Fitting a minibinder to a bacterial ribokinase

This site on ribokinase, the enzyme that phosphorylates ribose, poses a problem of mixed chemistry. Its strands display mostly nonpolar side chains, while the surrounding loops offer charges and backbone groups that water can readily satisfy. A 74-residue minibinder has to contend with both.

Target sequence: MSAPRVVVVGSSNTDMVIKSKNLPRVGETVIGGEFFMAAGGKGANQAVAASRAGAHTTFVARLGDDMFGRKALENFQKEAINTDFLVIDREAPSGIALIFIDAQGENIISVAPGANARLSPEDVERAEEAISRADVTLMELEIALETVERAVEMASAAAGKVILNPAPGRKLPSSLLARIDFLTPNETEAALLTELTVDSNKAAERAGEKLRGLGVGAVIITRGRKGALIVADSVTHIPAKKVKAVDTVGAGDAFNGALAVAIAEGRELKEAVEFAAAAGALACTRYGAQPSMPSRKEIDEIMRT

Starting binder: SFKEALLEFLASGDPDLEEVLEAFVMLFVEEMFQPGDDDDDDPPEDIPEELLDIIQKIARAESPEEVRDLLKSL

Structure prediction before any mutation:
């Protein structure tokens, strides 16, 4: 059996992180701060997660012609991601996030999208053959909506499945939602999409049913420590794996990348979401986004417990 | 000053671009949030857009001379 084929269309960032005792404020000296850079962007995180979970992963994205873009490209190649459709933007810089974190874990974040904002329908069209052959095409919302719409149009016309991680939260047109096989909002994103309060099991079911009524094939609402809720022909609750969480930053991207792999392997939806939840839980036990993504072996091991 | 300190750092060795970015960010943070700088506004809720722009320009630089020219223009 050949490896499952996953195409990710999405963002890539370089995160620049400063840890200090206190968030910067006028009148307070920032002393003894710790600085590091880390690979980020939801698309990039999900592509790494899918690759580590065992897929042949193609990443369709834009990077700047700069040190950040070159480092990101090198990293994707080390992760065995197919980079044939990474576009080097000669005019826009690579996307970045500057993140300040205090001793209490509070943060200030600013994002300059850079080249991510220029990922275009035309860039996606150049990847048409990869998308048409993909078992799963996976997208998120850190890129232009028109580019997501084009990717969904192309992927939905092919034989594979379409997964949209609707993050960050925003309103989406029903014409887009009708083409989505699997939608993976968290509770806040589900509330935004449906204009419903999502604060209970029944409220989450109602939100999922509303999204199904708009044409979404199945809705998987992630609920953190409460696990995940599948709303399809029937409603199924998947309990969370109990782990000692140290950093949840990569959990959603680990979940979506692993879900894409499990769906691409042809697993039944309940089992696919269990696999994804296991990956998300493992990511919580480690610091960082991309460094926290578990290997296939690790996911399989925690699934046996 | 912030600018003078950074230019001195660049002159004191041959730092790679990542070291330059770290120095720039940390020195900018010290300058932006320095206590006792009089009529400064309340702290911003977000990191200034200008900082991100400069970081991106430094990341594009093809030579140390280009970085020095950029910083002098600040």
């Amino acid at each position: 059996m050949s490896a499952p084929r996953v195409v990710v269309v999405g963002s890539s960032n370089t995160d620049m992180v400063i840890k200090s005792k206190n968030l910067p404020r006028v009148g307070e000296t920032v002393i003894g701060g710790e600085f590091f850079m880390a690979a980020g962007g939801k698309g990039a995180n999900q592509a790494v997660a899918a690759s580590r979970a065992g897929a042949h992963t193609t990443f369709v994205a834009r990077l700047g012609d700069d040190m950040f873009g070159r480092k990101a490209l090198e990293n994707f190649q080390k992760e065995a991601i197919n980079t044939d459709f990474l576009v080097i933007d000669r005019e826009a810089p690579s996307g970045i996030a500057l993140i300040f974190i205090d001793a209490q874990g509070e943060n200030i974040i600013s994002v300059a999208p850079g080249a991510n904002a220029r990922l275009s329908p035309e860039d996606v069209e150049r990847a048409e053959e990869a998308i048409s052959r993909a078992d799963v095409t996976l997208m998120e919302l850190e890129i232009a909506l028109e580019t997501v719409e084009r990717a969904v149009e192309m992927a939905s016309a092919a034989a594979g499945k379409v997964i949209l991680n609707p993050a960050p939260g925003r309103k989406l047109p029903s014409s887009l939602l009708a083409r989505i096989d699997f939608l993976t909002p968290n509770e806040t994103e589900a509330a935004l999409l449906t204009e419903l309060t999502v604060d209970s099991n029944k409220a989450a079911e109602r939100a999922g049913e509303k999204l199904r009524g708009l044409g979404v094939g199945a809705v998987i609402i992630t609920r953190g420590r409460k696990g995940a809720l599948i709303v399809a022909d029937s409603v199924t609750h998947i309990p969370a794996k109990k782990v000692k969480a140290v950093d949840t930053v990569g959990a959603g991207d680990a979940f979506n990348g692993a879900l894409a792999v499990a769906i691409a392997e042809g697993r039944e939806l309940k089992e696919a979401v269990e696999f994804a939840a296991a990956a998300g839980a493992l990511a919580c036990t480690r610091y960082g986004a991309q460094p926290s993504m578990p290997s296939r072996k690790e996911i399989d091991e925690i699934m046996r417990t | 000053s912030f600018k003078e300190a950074l230019l001195e750092f660049l002159a004191s060795g041959d730092p790679d671009l990542e070291e330059v970015l770290e120095a720039f960010v940390m020195l900018f943070v010290e300058e932006m949030f320095q206590p006792g700088d009089d009529d400064d506004d309340d702290p911003p809720e977000d990191i200034p857009e200008e900082l991100l722009d400069i970081i991106q320009k430094i990341a594009r630089a093809e030579s140390p001379e280009e970085v020095r020219d950029l910083l002098k223009s600040l």

All structures and mutation effects here come from computer prediction, with nothing measured. Mutations are always in the binder, and each mutant is compared with the parent, the best design so far.

Is predicted binding stronger or weaker with glutamate 22 to aspartate, aspartate 41 to asparagine and leucine 52 to lysine?

Result: Weaker, so the parent stays. Binder Leu52 lies against a largely nonpolar target patch including Ile96, Leu98 and Ala112, where a charge is plausibly unwelcome. The mutant cannot be placed reliably, so its contacts are unknown.

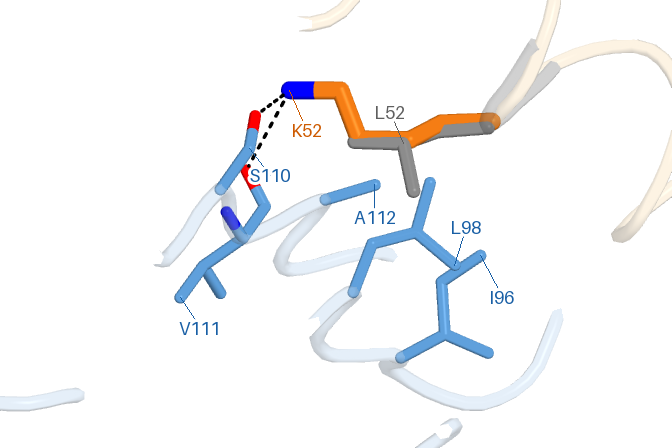
Leucine 52 to lysine, old side chain gray and new orange, with target Ile96, Leu98, Ser110, Val111 and Ala112 in blue. Dashes in these pictures mark polar contacts in a single prediction; only those that persist from model to model count as bonds in the text.

In your opinion, do valine 29 to leucine and isoleucine 55 to valine push predicted affinity up or down?

Result: Neither direction, it seems, and the parent stays. Binder Val55 reaches target Met16, Phe68 and Ile96 just as isoleucine does, suggesting the extra carbon is dispensable. Binder residue 29 keeps target Phe100 but loses Val30.

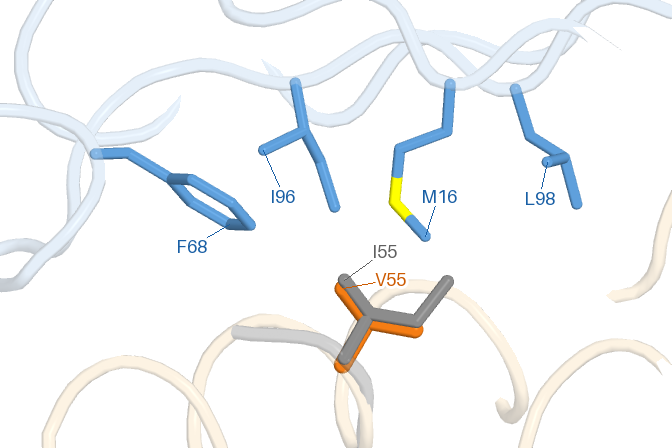
Isoleucine 55 to valine, with target Met16, Phe68, Ile96 and Leu98.

Could leucine 17 to methionine, leucine 52 to isoleucine, isoleucine 55 to threonine and glutamate 65 to aspartate cost the binder some modelled grip?

Result: Yes, the modelled grip loosens, and the parent stays. The binder shifts, and its residues 17 and 52 lose steady contact. Its Thr55 keeps target Ile96 but leaves Met16 and Phe68, perhaps because a hydroxyl suits those oily neighbours poorly.

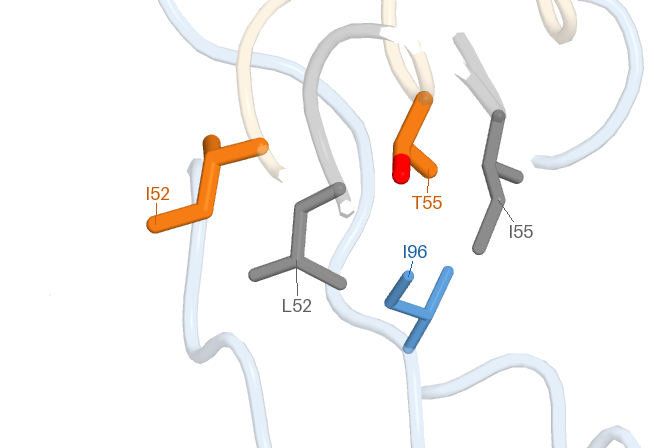
Leucine 52 to isoleucine and isoleucine 55 to threonine near target Ile96, with the old binder overlaid on the new pose.

For predicted binding, is alanine 59 to glycine with glutamate 62 to arginine an upgrade or a downgrade?

Result: An upgrade, and this becomes the parent. Binder Gly59 keeps the backbone hydrogen bond to target Met67 but loses alanine's packing against Met67 and Phe68. Binder residue 62, previously out of contact, now brings a like charge near target Arg70. These contacts do not explain the gain.

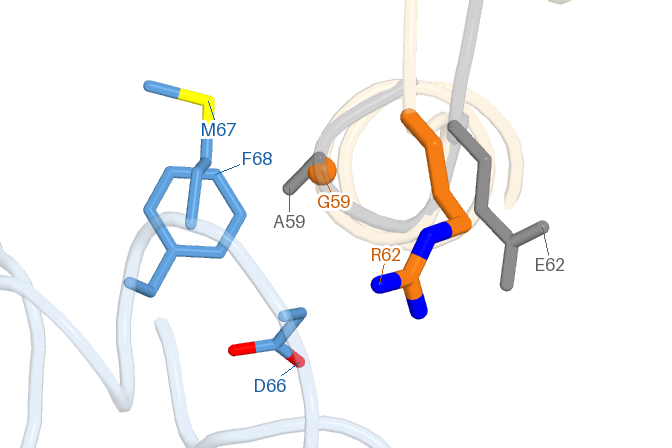
Alanine 59 to glycine and glutamate 62 to arginine, with target Asp66, Met67 and Phe68.

Suppose proline 48 to valine, isoleucine 55 to valine and glutamine 56 to tryptophan are introduced. What happens to binding?

Result: It is predicted to improve, and all three carry forward. The binder shifts, its Val48 now grazing target Leu98 and Ser110. Binder residues 55 and 56 both lose target Ile96, and Trp56 stays against target Pro93 without glutamine's hydrogen bond to Ser94. A broad ring against proline may help, as may freeing the binder's helix of a proline, but neither is tested alone.

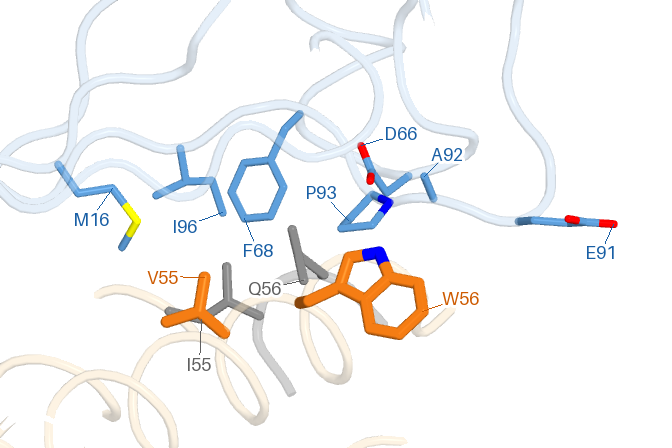
Glutamine 56 to tryptophan and isoleucine 55 to valine, with target Met16, Phe68, Pro93 and Ile96.

Which word fits predicted binding after phenylalanine 9 to proline, glutamate 22 to leucine and glutamate 30 to aspartate: stronger or weaker?

Result: Weaker by far, and the parent stays. The pose shifts, with binder residue 22 still against target Phe35 but the shorter Asp30 losing target Leu23. Binder residue 9 has no steady contact either way, though proline could disrupt its helix.

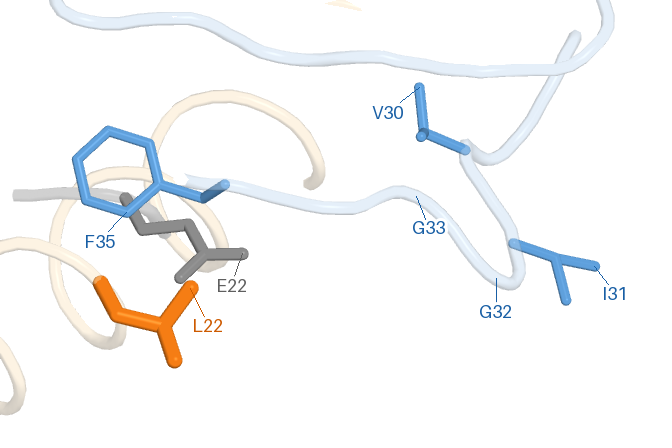
Glutamate 22 to leucine, with target Val30, Gly33 and Phe35.

Would you say valine 55 to alanine and alanine 61 to lysine move computed affinity up or down?

Result: Sharply down, so neither is kept. In the parent, Val55 meets target Met16 and Phe68, and binder Ala61 brushes target Arg70. Lost packing and charge repulsion are both plausible, but the mutant has no dependable pose to inspect.

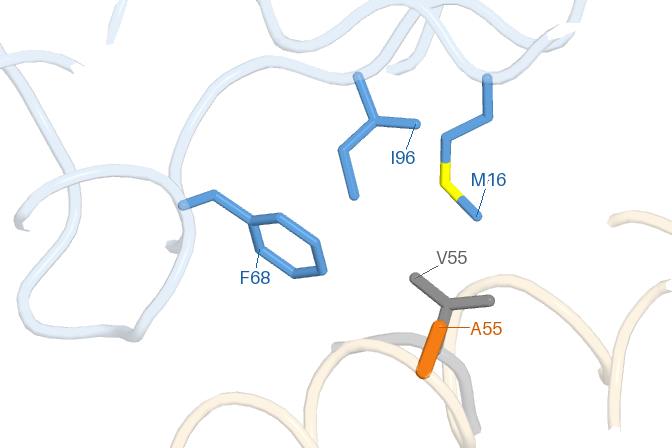
Valine 55 to alanine, overlaid on the parent's pose, with target Met16, Phe68 and Ile96.

Might leucine 21 to isoleucine, valine 29 to phenylalanine and arginine 62 to alanine cost the binder some of its hold?

Result: Yes, the predicted hold loosens greatly, and the parent stays. Binder residue 21 keeps target Met67 and Phe68 but loses Met16 and Met37. Binder Phe29 gains target Phe100 while binder Phe33 loses it, so the two binder rings may compete for space.

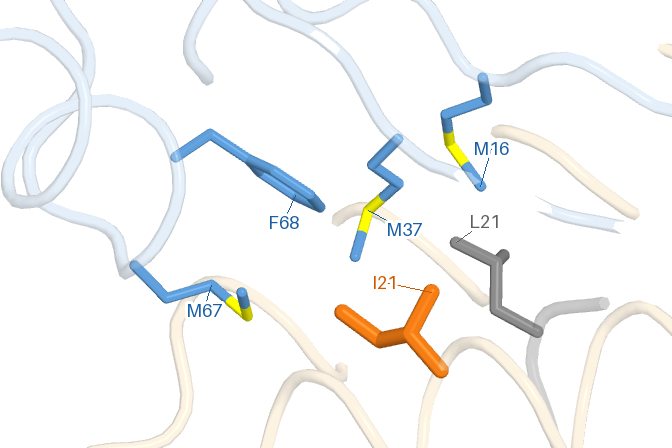
Leucine 21 to isoleucine, with target Met16, Met37, Met67 and Phe68.

Do leucine 21 to valine, proline 43 to valine, proline 44 to phenylalanine and leucine 52 to isoleucine make an upgrade or a downgrade in predicted binding?

Result: An upgrade, giving a new parent. Binder Phe44 meets target Pro24 and Ile108, where proline has no lasting contact, and binder Val43 settles against target Val26. This nonpolar packing may outweigh the losses, as binder residue 21 gives up target Met16 and Phe68, and binder residue 52 gives up target Ile96 and Leu98.

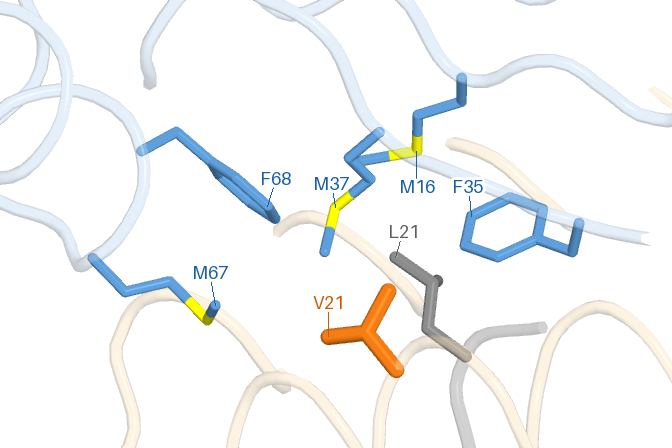
Leucine 21 to valine, with target Met16, Met37, Met67 and Phe68.

Suppose the binder takes valine 25 to tryptophan and methionine 26 to histidine. How does binding respond?

Result: It is expected to weaken, so the parent stays. Binder Trp25 adds target Met16, Val17 and Leu98 to valine's Ile18 and Phe35. However, binder residue 26 loses target Gly33, and binder Glu22 loses target Phe35. The bulky ring may displace its neighbours, or histidine may be too polar here.

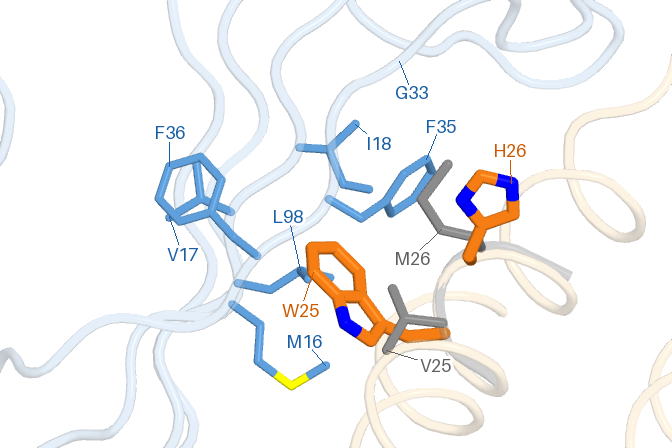
Valine 25 to tryptophan and methionine 26 to histidine, with target Met16, Ile18, Gly33, Phe35 and Leu98.

Stronger or weaker: which describes modelled binding with glutamate 22 to lysine and valine 55 to phenylalanine?

Result: Much weaker, and neither is kept. Binder residue 22 still meets target Phe35. Binder Phe55 trades target Phe68 for Phe35, and binder Val21 leaves target Met37 and Met67. Crowding is a likely cause, though the charge reversal may contribute.

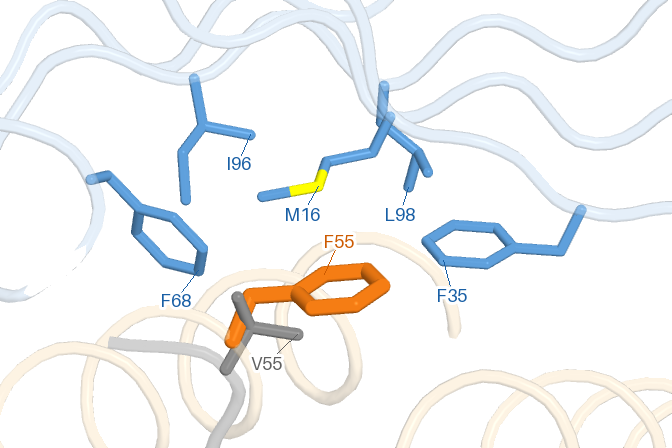
Valine 55 to phenylalanine, with target Met16, Phe35 and Phe68.

In your view, do glutamate 18 to glutamine, glutamate 22 to lysine, valine 55 to alanine and arginine 60 to isoleucine send predicted affinity up or down?

Result: Far down, and the parent stays. Binder residues 18 and 22 keep their partners, but Ala55 falls short of target Phe68. Binder Ile60 rests on target Asp66 and cannot make arginine's hydrogen bond to the target's Glu91 backbone. Either loss could matter.

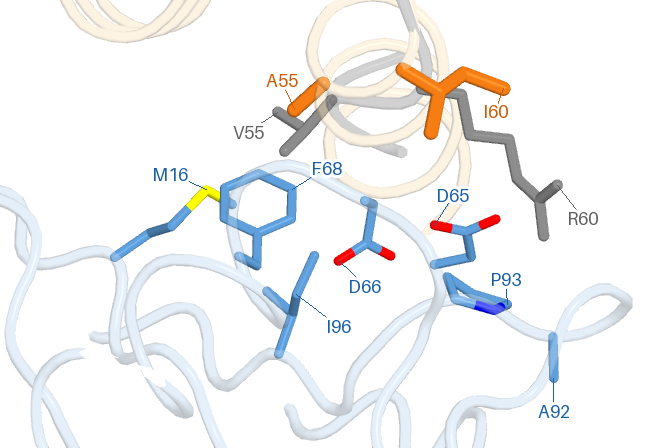
Arginine 60 to isoleucine and valine 55 to alanine, with target Met16, Asp66 and Phe68.

Could valine 29 to tyrosine, leucine 51 to tyrosine and arginine 60 to alanine cost the binder some grip?

Result: Yes, the computed grip loosens greatly, and the parent stays. Binder Tyr29 gains packing and a hydrogen bond to target Ser20, while binder residue 51 keeps target Leu98. Yet binder Phe33 and Phe44 lose target Val30 and Ile108 respectively, perhaps through crowding, and binder Ala60 drops the bond to target Glu91.

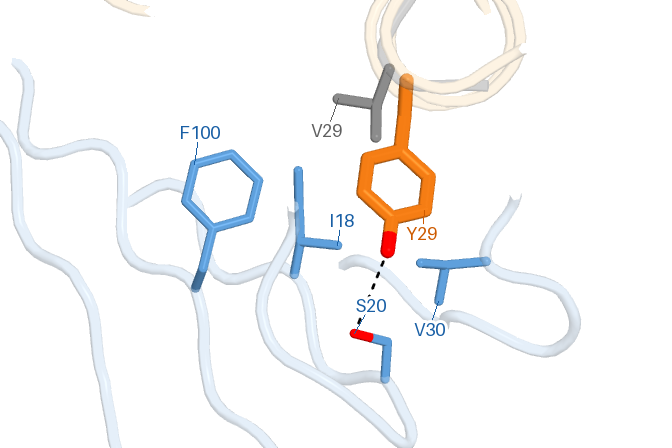
Valine 29 to tyrosine, with target Ile18, Ser20, Val30 and Phe100.

For modelled binding, is leucine 17 to methionine with aspartate 39 to leucine an upgrade or a downgrade?

Result: An upgrade, and both carry forward. Binder residue 17 stays against target Met67, while binder residue 39 goes from grazing target Val26 to sharing a backbone hydrogen bond with it. Leucine's side chain cannot make that bond, so it may help by repositioning the loop. Binder Phe33 and Phe44 also gain target Phe100, although binder Gln34 loses a backbone bond to target Gly27.

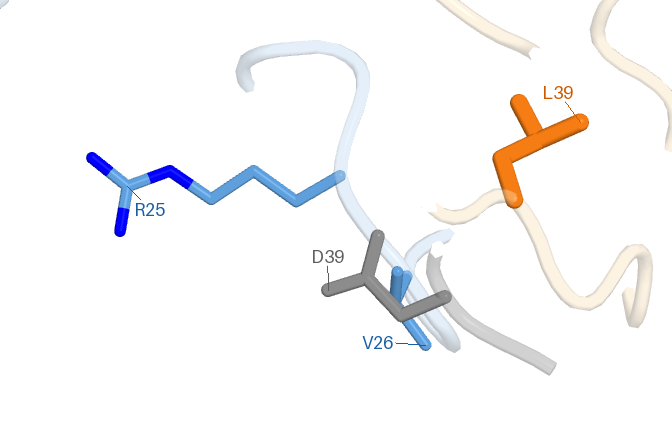
Aspartate 39 to leucine, with target Arg25 and Val26.

Suppose valine 25 to isoleucine, proline 35 to leucine, leucine 51 to asparagine and arginine 60 to glutamate come together. What happens to binding?

Result: It is predicted to weaken severely, so the parent stays. Binder Ile25 gains target Met16 and Leu98, but the pose shifts, binder residues 35 and 51 leave target Thr29 and Leu98, and the bond to target Val26 disappears. Binder Glu60 also sits near target Asp66, which may repel it.

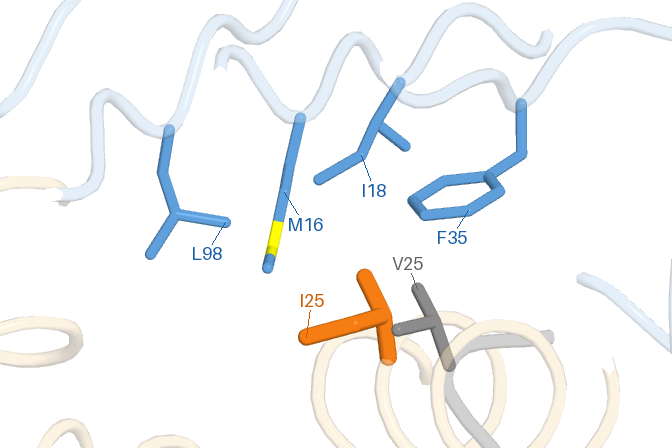
Valine 25 to isoleucine, with target Met16, Ile18, Phe35 and Leu98.

The best design overall is the mutant that adds leucine 17 to methionine and aspartate 39 to leucine, and its predicted binding is far better than the starting binder's, with a confidently modelled interface.

Final sequence: SFKEALLEFLASGDPDMEEVVEAFVMLFVEEMFQPGDDLDDDVFEDIVEELIDIVWKIGRARSPEEVRDLLKSL

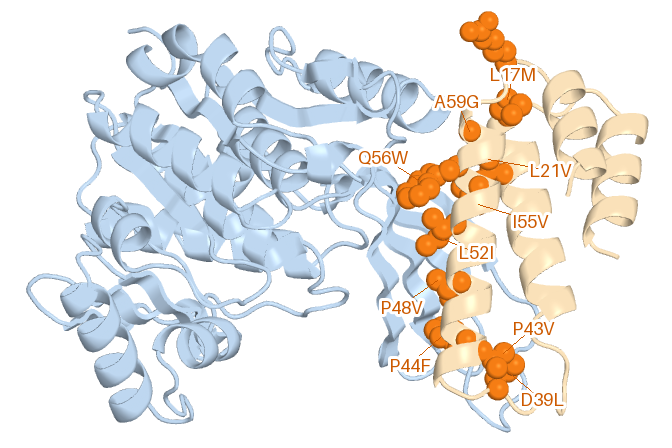
The final complex, target pale blue and binder pale orange, with side chains that differ from the start as orange spheres.

What does this target want from a binder? The predictions favor moderately sized nonpolar side chains at the centre: binder Met17 and Val21 against target Met67, binder Val25 and Met26 against target Phe35, and binder Val48, Leu51 and Ile52 over target Leu98 and Ala112. Binder position 55, facing target Met16 and Phe68, suits valine or isoleucine. Mutants with alanine, threonine or phenylalanine there all fare worse.

Toward the edges, the predictions favor aromatic rings, with binder Phe33 and Phe44 on target Pro24 and Phe100, and binder Trp56 on target Pro93. In the final model, binder Leu39, Trp56 and Gly59 also hydrogen-bond to the target's backbone at Val26, Ser94 and Met67 respectively.

They disfavor mutants with large rings at binder positions 25 or 29, polar replacements at 51 or 52, proline at 9, or the loss of binder Glu22 or Arg60. Because every mutant combines mutations, each of these preferences remains an inference.